User: The target is a bacterial twitching motility protein, with this sequence: MRKQEIDQILSQMLYAFDNVSDLNITVGKPFQVENSGQLVKVPLKPAISTITPFQSERLALNLINGDRRLTETLIKEGSCDLSYELDSGERFRVNIFSQSGNYSIVLRKLATDIPTIEQLNLPEAFGKMALEKMALFS
The starting minibinder has 89 residues: MKLTLEKLKKIFSDPEIMFKGHGTLLFLVYFALSQKGEDLEEFIEFLKELREEYKKRAKDNPEGKKYQKDFDEGVKELIEELEEKLKEQ

In silico complex, binder last:
């Protein structure tokens, strides 16, 4: 599976709804995303009704992109973490993990900007706490 | 314990492991990453044989038939990548 084909799948998932934070790839389920905190199905082109074991495995292998250490970690420890960037520039923190003899993939969209207190329009005390949380995620 | 081609061939001689072992492509890629020269050539030949054996065994196995296309495409992609890598050596 070529990088362009993977980026097309991920892009369709990311842009299916307005507030997608996470992309979820789990065997036996359709491609899903977390949109405003709610898990929803993504209508892909071409249509895929449920993710098969080899489809999830092929996606994981392409995300790992031949990295020996990540491959070894996933096999031996049952999970690995990596960063992935679409050719269009969107970036993700990726977690691949073993679940019931299959591999699941979660991709979290990375934000590059940390909003100021004024941009968030938060109460001063709450704004201090929110700013600290955002710095931990950047 | 180091995974060798002999051990890998023994593992894939069991049809139940062949069709139940989700993570099979990951194992094949992992093994491939450590192979060079004549060892890589030998592994590529094993992968070609594995494609044919999978097809043969899948005829009488419903789970094998279900995943045959995805497995075959995955192994084919791996073979193509390894043949290209071999040219660069």
């Amino acid at each position: 599976m070529r990088k362009q084909e993977i980026d097309q799948i991920l892009s369709q998932m990311l842009y299916a709804f307005d507030n997608v934070s996470d992309l979820n790839i789990t065997v036996g389920k359709p491609f899903q995303v977390e949109n405003s905190g709610q898990l929803v199905k993504v209508p892909l082109k071409p249509a895929i009704s449920t993710i098969t074991p080899f489809q999830s495995e092929r996606l994981a292998l392409n995300l790992i992109n031949g990295d020996r250490r990540l491959t070894e970690t996933l096999i031996k420890e049952g999970s690995c973490d990596l960063s992935y960037e679409l050719d269009s520039g969107e970036r993700f923190r990726v977690n691949i993990f073993s679940q019931s003899g299959n591999y699941s993939i979660v991709l979290r969209k990375l934000a590059t900007d940390i909003p100021t207190i004024e941009q968030l329009n938060l109460p001063e005390a709450f704004g201090k706490m929110a700013l600290e949380k955002m710095a931990l995620f950047s | 314990m180091k995974l060798t081609l002999e051990k890998l061939k023994k593992i894939f001689s069991d049809p139940e492991i062949m069709f139940k072992g989700h993570g099979t492509l990951l194992f094949l890629v992992y093994f491939a990453l450590s192979q060079k020269g004549e060892d890589l050539e030998e592994f590529i030949e094993f992968l070609k044989e594995l494609r044919e054996e999978y097809k043969k065994r899948a005829k009488d196995n419903p789970e094998g038939k279900k995943y045959q296309k995805d497995f075959d495409e995955g192994v084919k992609e791996l073979i193509e990548e390894l043949e290209e890598k071999l040219k660069e050596q």
Where do they meet?

Reply: At a largely helical face of the target, including F54, E57, R58, L61, T71 and I75. Binder helix 3, the loop before it and helix 5 supply the contacts. Every structure and binding outcome here comes from computation, with nothing measured. Swaps are always in the binder, and each design is compared with the baseline, the best design so far.

User: What happens with L26Q, S34F and Y67G?

Reply: L26 nestles among target L61, T71, L74, I75 and Y103, its backbone hydrogen-bonding to E57. S34 grazes target R68, and Y67 covers target T52, P53 and F54. The calculation strongly disfavors this design and cannot place it reliably. A polar amide in a greasy pocket and the loss of a ring could both hurt.

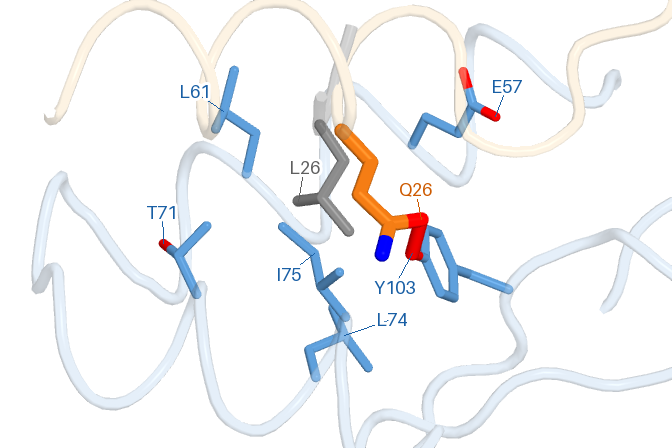
L26Q among target E57, L61, T71, L74, I75 and Y103, with the old side chain gray, the new orange and the target's residues blue. The close-ups each come from a single predicted structure, whose polar contacts are dashed; the text counts only contacts that most of the models share.

User: And L26E with E77Q?

Reply: L26 fills that same pocket, while E77 forms a salt bridge with target R58 and a hydrogen bond to M1's backbone. The predicted loss is large, and the binding position is uncertain. Burying a charge near target E57 is probably costly, and glutamine cannot make the salt bridge.

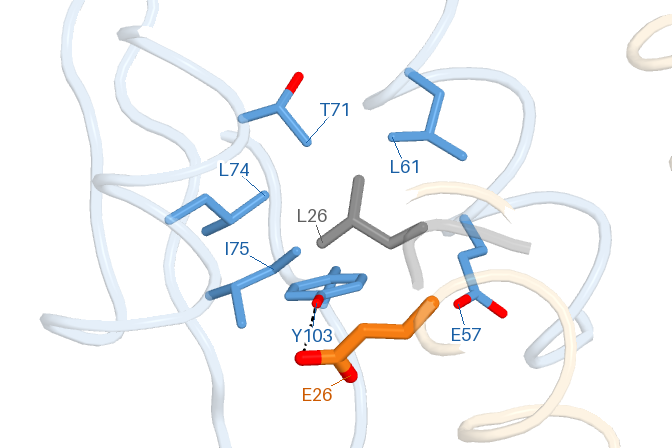
L26E with target E57, L61, T71, L74, I75 and Y103.

User: How about H22N and F27I?

Reply: H22, in the loop, rests against target G101, and F27 against target I75. This design is more likely to bind, by the model, and becomes the baseline. N22 adds a hydrogen bond to G101's backbone, while I27 only brushes I75. The new bond may explain the gain, though neither swap appears alone.

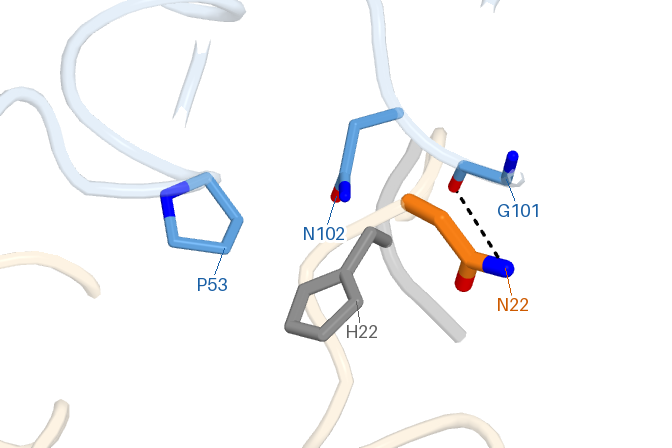
H22N beside target P53, G101 and N102.

User: What do F19H and Y54D do?

Reply: Binder F19 and Y54 each skim the target's F54. The prediction is essentially unchanged, so the baseline stays. H19 keeps a faint contact and D54 has no lasting one, suggesting that these positions are peripheral.

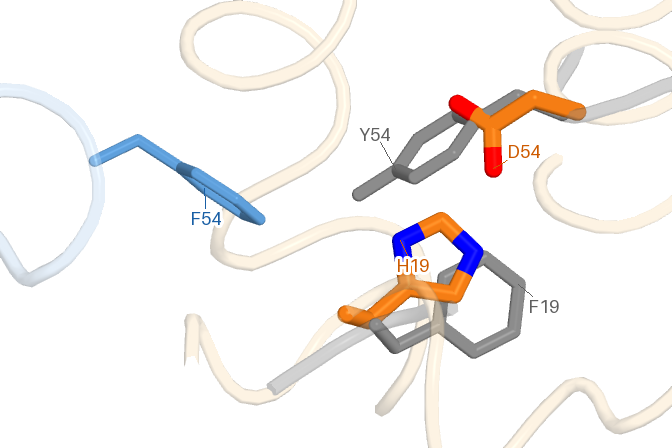
F19H and Y54D near target F54.

User: What about N22Y with L26F?

Reply: N22 bonds to target G101, and L26 sits among target E57, L61, L74, I75 and Y103. The pair is disfavored by the calculation, with no dependable arrangement. Tyrosine removes the amide, and phenylalanine may be too bulky for the pocket despite being hydrophobic.

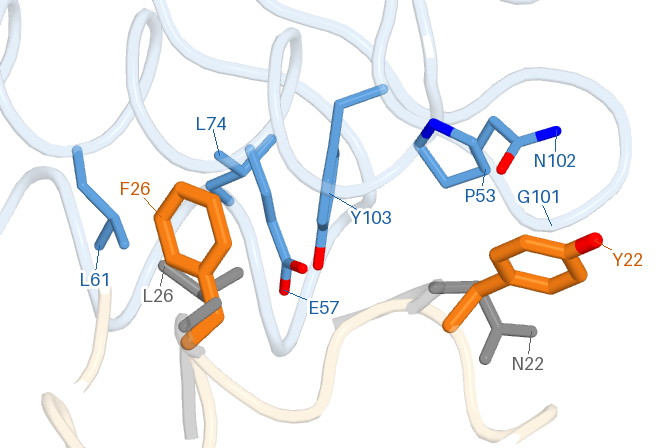
L26F and N22Y with target P53, E57, L61, L74, G101, N102 and Y103.

User: How do D70S and E77F fare?

Reply: In helix 5, D70 hydrogen-bonds to target T52 and lies against F54, while E77 engages target M1 and R58. By the model, this design is much less likely to bind, and its placement is unreliable. Removing both carboxylates plausibly loosens the helix's polar anchors.

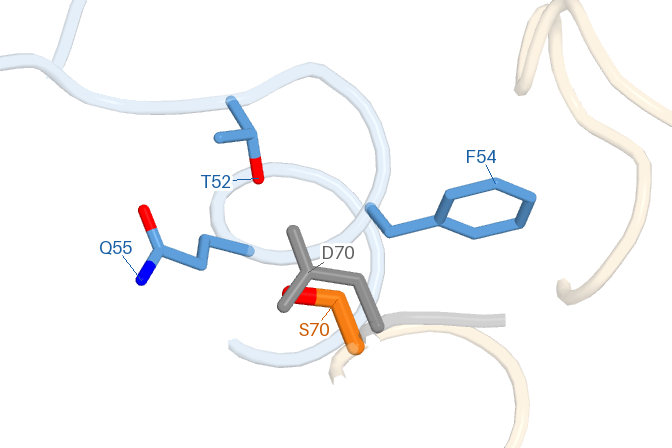
D70S near target T52, F54 and Q55.

User: And E77F paired with K20E?

Reply: K20 lightly touches target P53, and E77 holds M1 and R58 as before. The result is a predicted loss. E20 makes no persistent contact, and F77 leans on M1 without the hydrogen bond or salt bridge, the likely cost. The steeper drop in the previous design hints that D70 matters too.

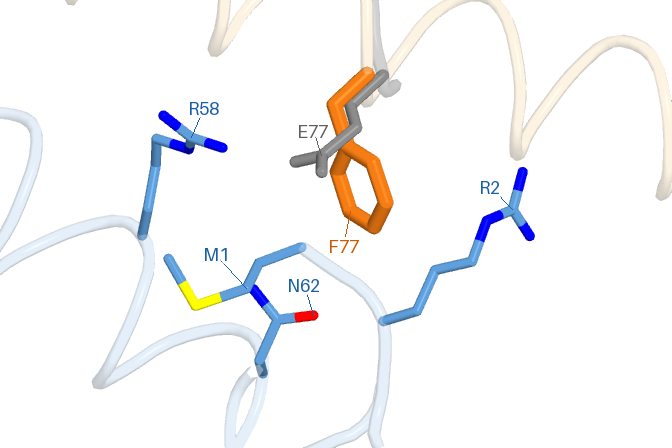
E77F with target M1, R2, R58 and N62.

User: What comes of G21Y and G23T?

Reply: Both glycines lie in the loop. G21 passes close to target P53, F54 and E57, and G23's backbone bonds to E57. The calculation disfavors the design and leaves its position unresolved. Side chains here may crowd the target or hinder a turn that glycine makes easily.

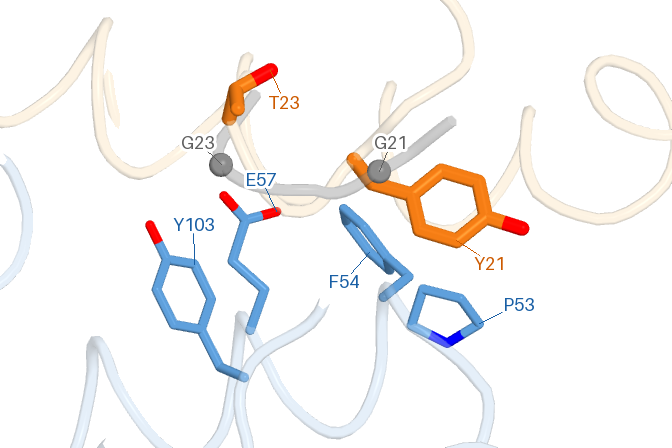
G21Y and G23T near target P53, F54, E57 and Y103.

User: What about V29M, Y30F and E81W?

Reply: V29 touches target L61. Y30 lies across target T71, E72 and I75, hydrogen-bonding to E72, and E81 has no regular partner. Together the swaps give a predicted gain and a new baseline. M29 retains L61, F30 keeps its neighbors without the hydrogen bond, and W81 reaches target G66, although binder L25 loses touch with R58. Added nonpolar surface may help, and the tyrosine hydroxyl appears dispensable.

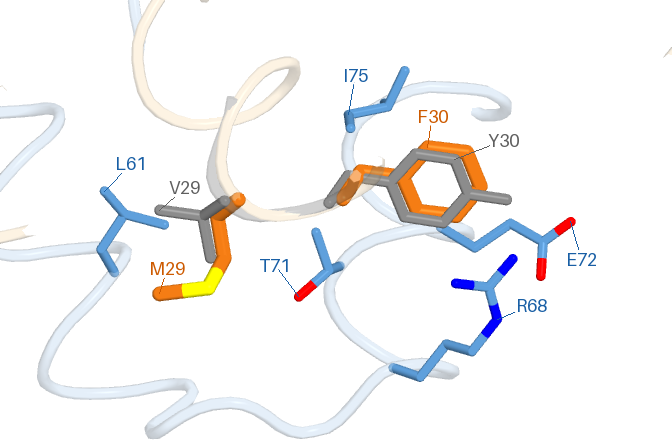
Y30F and V29M with target L61, R68, T71, E72 and I75.

User: How do F30E and F71E compare?

Reply: F30 covers target T71, E72 and I75, and binder F71 meets target F54. Predicted binding falls sharply, with no trustworthy pose. Both swaps trade a ring for a charge against nonpolar surface, and E30 might also repel target E72.

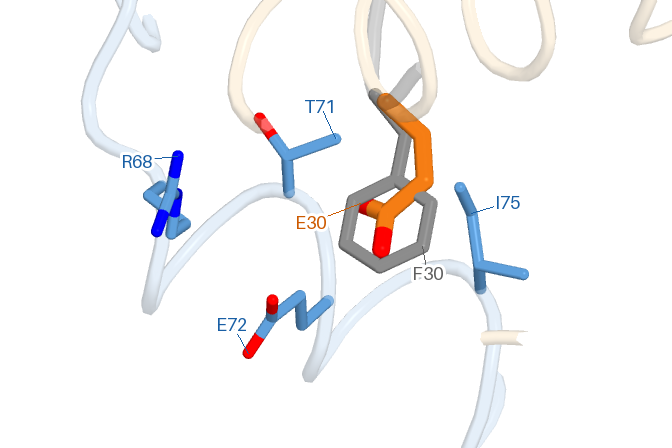
F30E near target R68, T71, E72 and I75.

User: And T24L with E73F?

Reply: T24 bonds through its backbone to target E57, and E73 forms a salt bridge with target R58. This design is favored by the calculation and takes over as baseline. L24 keeps the backbone bond and adds contact with target F54, while F73 lies against target R58, K133 and F137. Broader packing seems to outweigh the lost salt bridge, though the credit cannot be divided.

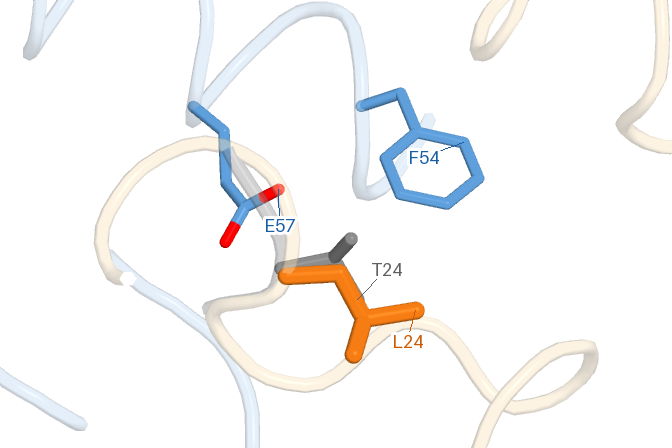
T24L beside target F54 and E57, with the old binder laid onto the new pose.

User: What happens with F30S, F71D and E77M?

Reply: F30 contacts target T71, E72 and I75, binder F71 contacts target F54, and E77 holds target M1 and R58. The model finds this design far less likely to bind and settles on no clear placement. Losing both rings along with the salt bridge probably weakens helices 3 and 5 at once.

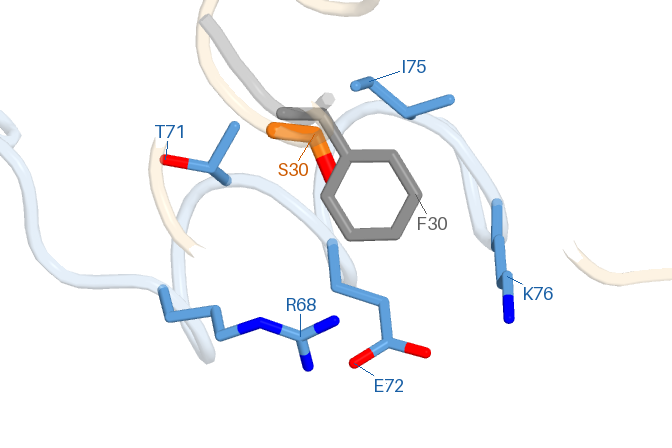
F30S near target R68, T71, E72, I75 and K76, with the variant laid onto the earlier design's pose.

User: What about L25F, Y67N and D70L?

Reply: All border target F54. L25 also touches and backbone-bonds to target E57, Y67 reaches target T52 and P53, and D70 bonds to T52 and touches target F137. A large predicted loss follows, and the complex is poorly defined. Crowding at 25, reduced cover at 67 or the missing hydrogen bond at 70 could each contribute.

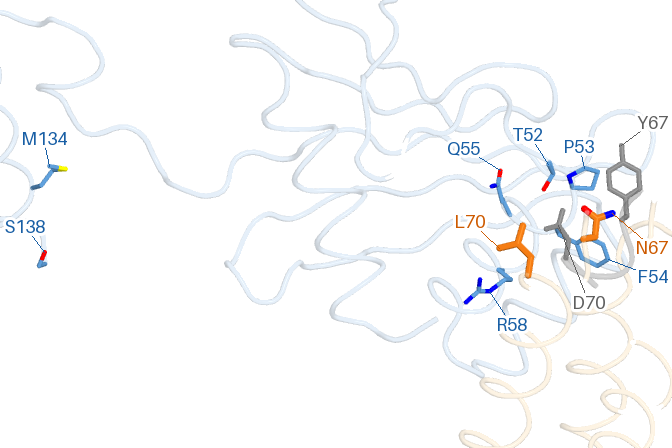
D70L and Y67N with target T52, P53, F54, Q55, R58, M134 and S138.

User: How do G23A and L33M do?

Reply: G23 makes its backbone bond to target E57, and L33 rests on target G66, R68 and T71. The calculation heavily disfavors the pair. M33 keeps the same partners, but A23 touches target Y103 and loses the E57 bond. That points toward position 23, where even a methyl group may displace the loop.

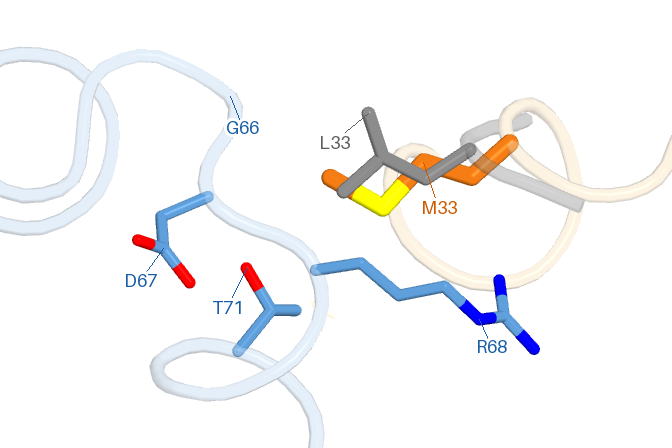
L33M with target G66, D67, R68 and T71.

User: And Y67K with L78Q?

Reply: Y67 spans target T52, P53 and F54, while L78 has no consistent target contact. By the model, this design is more likely to bind, making it the baseline. K67 touches just F54, and Q78 grazes target L61. These contacts do not explain the gain, but a ring at 67 is evidently optional in the predictions.

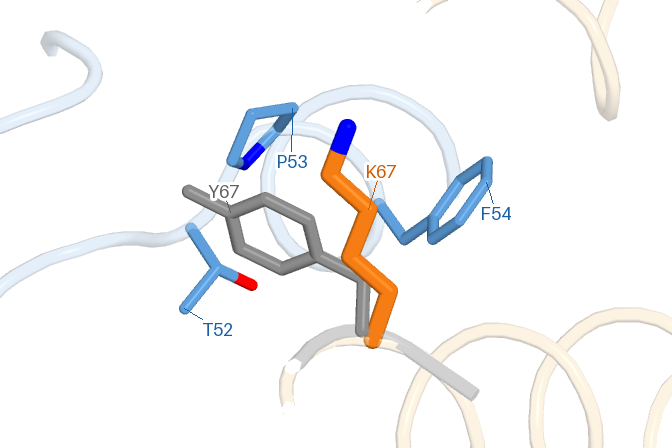
Y67K near target T52, P53 and F54.

User: What do L24N and I27T do?

Reply: L24 presses against target F54 and bonds through its backbone to E57, while I27 skims target I75. The predicted loss is large. N24 keeps the backbone bond but loses F54, T27 still skims I75, and binder S34 gains a hydrogen bond to target R68. The missing hydrophobic contact is the likeliest cause, though both swaps may also destabilize the helix.

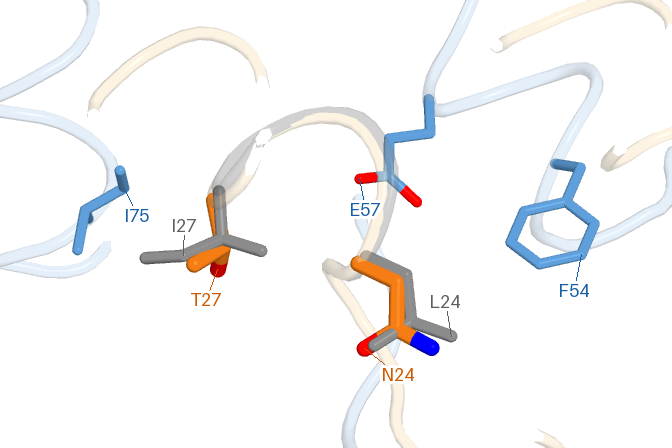
L24N and I27T with target F54, E57 and I75.

User: What about N22T, L25I and K67L?

Reply: N22 bonds to target G101, L25 contacts target F54, E57 and R58, and K67 touches F54. This design is less likely to bind, by the model. T22 preserves the G101 bond, and L67 still meets F54. I25 keeps F54 and the backbone bond to E57, but trades packing against E57 and R58 for target L61, which binder Q78 now also contacts more fully. Isoleucine's branching may fit less well, though the cause is unclear.

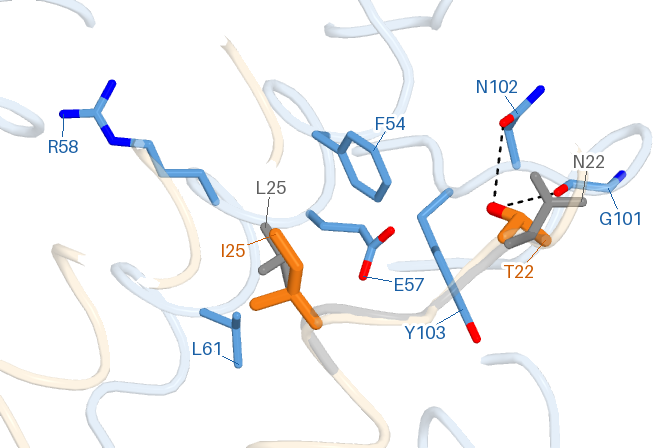
L25I and N22T with target F54, E57, R58, L61, G101, N102 and Y103.

User: Which design comes out best overall?

Reply: The baseline carrying H22N, T24L, F27I, V29M, Y30F, Y67K, E73F, L78Q and E81W. It is far more likely to bind than the start, by the model, and its interface is confidently predicted.

Its sequence is: MKLTLEKLKKIFSDPEIMFKGNGLLLILMFFALSQKGEDLEEFIEFLKELREEYKKRAKDNPEGKKKQKDFDFGVKEQIEWLEEKLKEQ

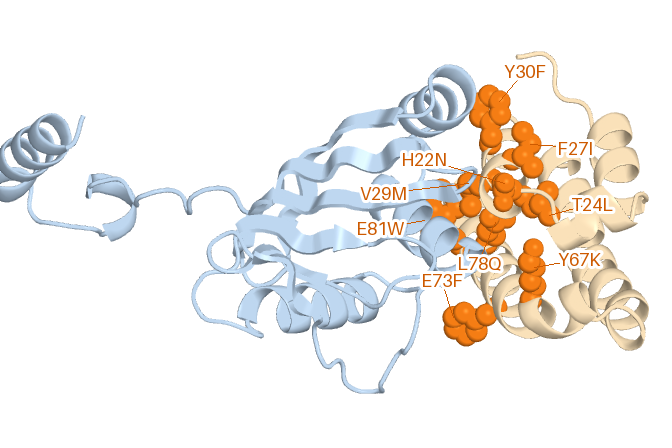
The whole final complex, with the target pale blue, the binder pale orange and side chains that differ from the start as orange spheres.

User: So what does this target want from a binder?

Reply: The predictions favor a hydrophobic helix edged with polar anchors, though the grouped swaps leave individual roles inferred. Binder N22 bonds to target G101, and the backbone of residues 23 to 26 bonds to target E57, with glycine preferred at 23. Leucines at 24 and 25 cover target F54, and L26 fills the pocket of target L61, L74, I75 and Y103. Binder M29, F30 and L33 extend the nonpolar stripe toward target I75 and R68.

On helix 5, the predictions favor D70 for bonding to target T52, a ring at 71 against target F54, and E77 for target M1 and R58. Binder F73 against R58, W81 against G66 and K67 against F54 all belong to favored designs.

The changes to avoid, going by the calculation, are polar or bulkier residues at 26, small polar or acidic replacements for the rings at 30 and 71, asparagine at 24, any side chain at 23, and loss of the carboxylates at 70 and 77.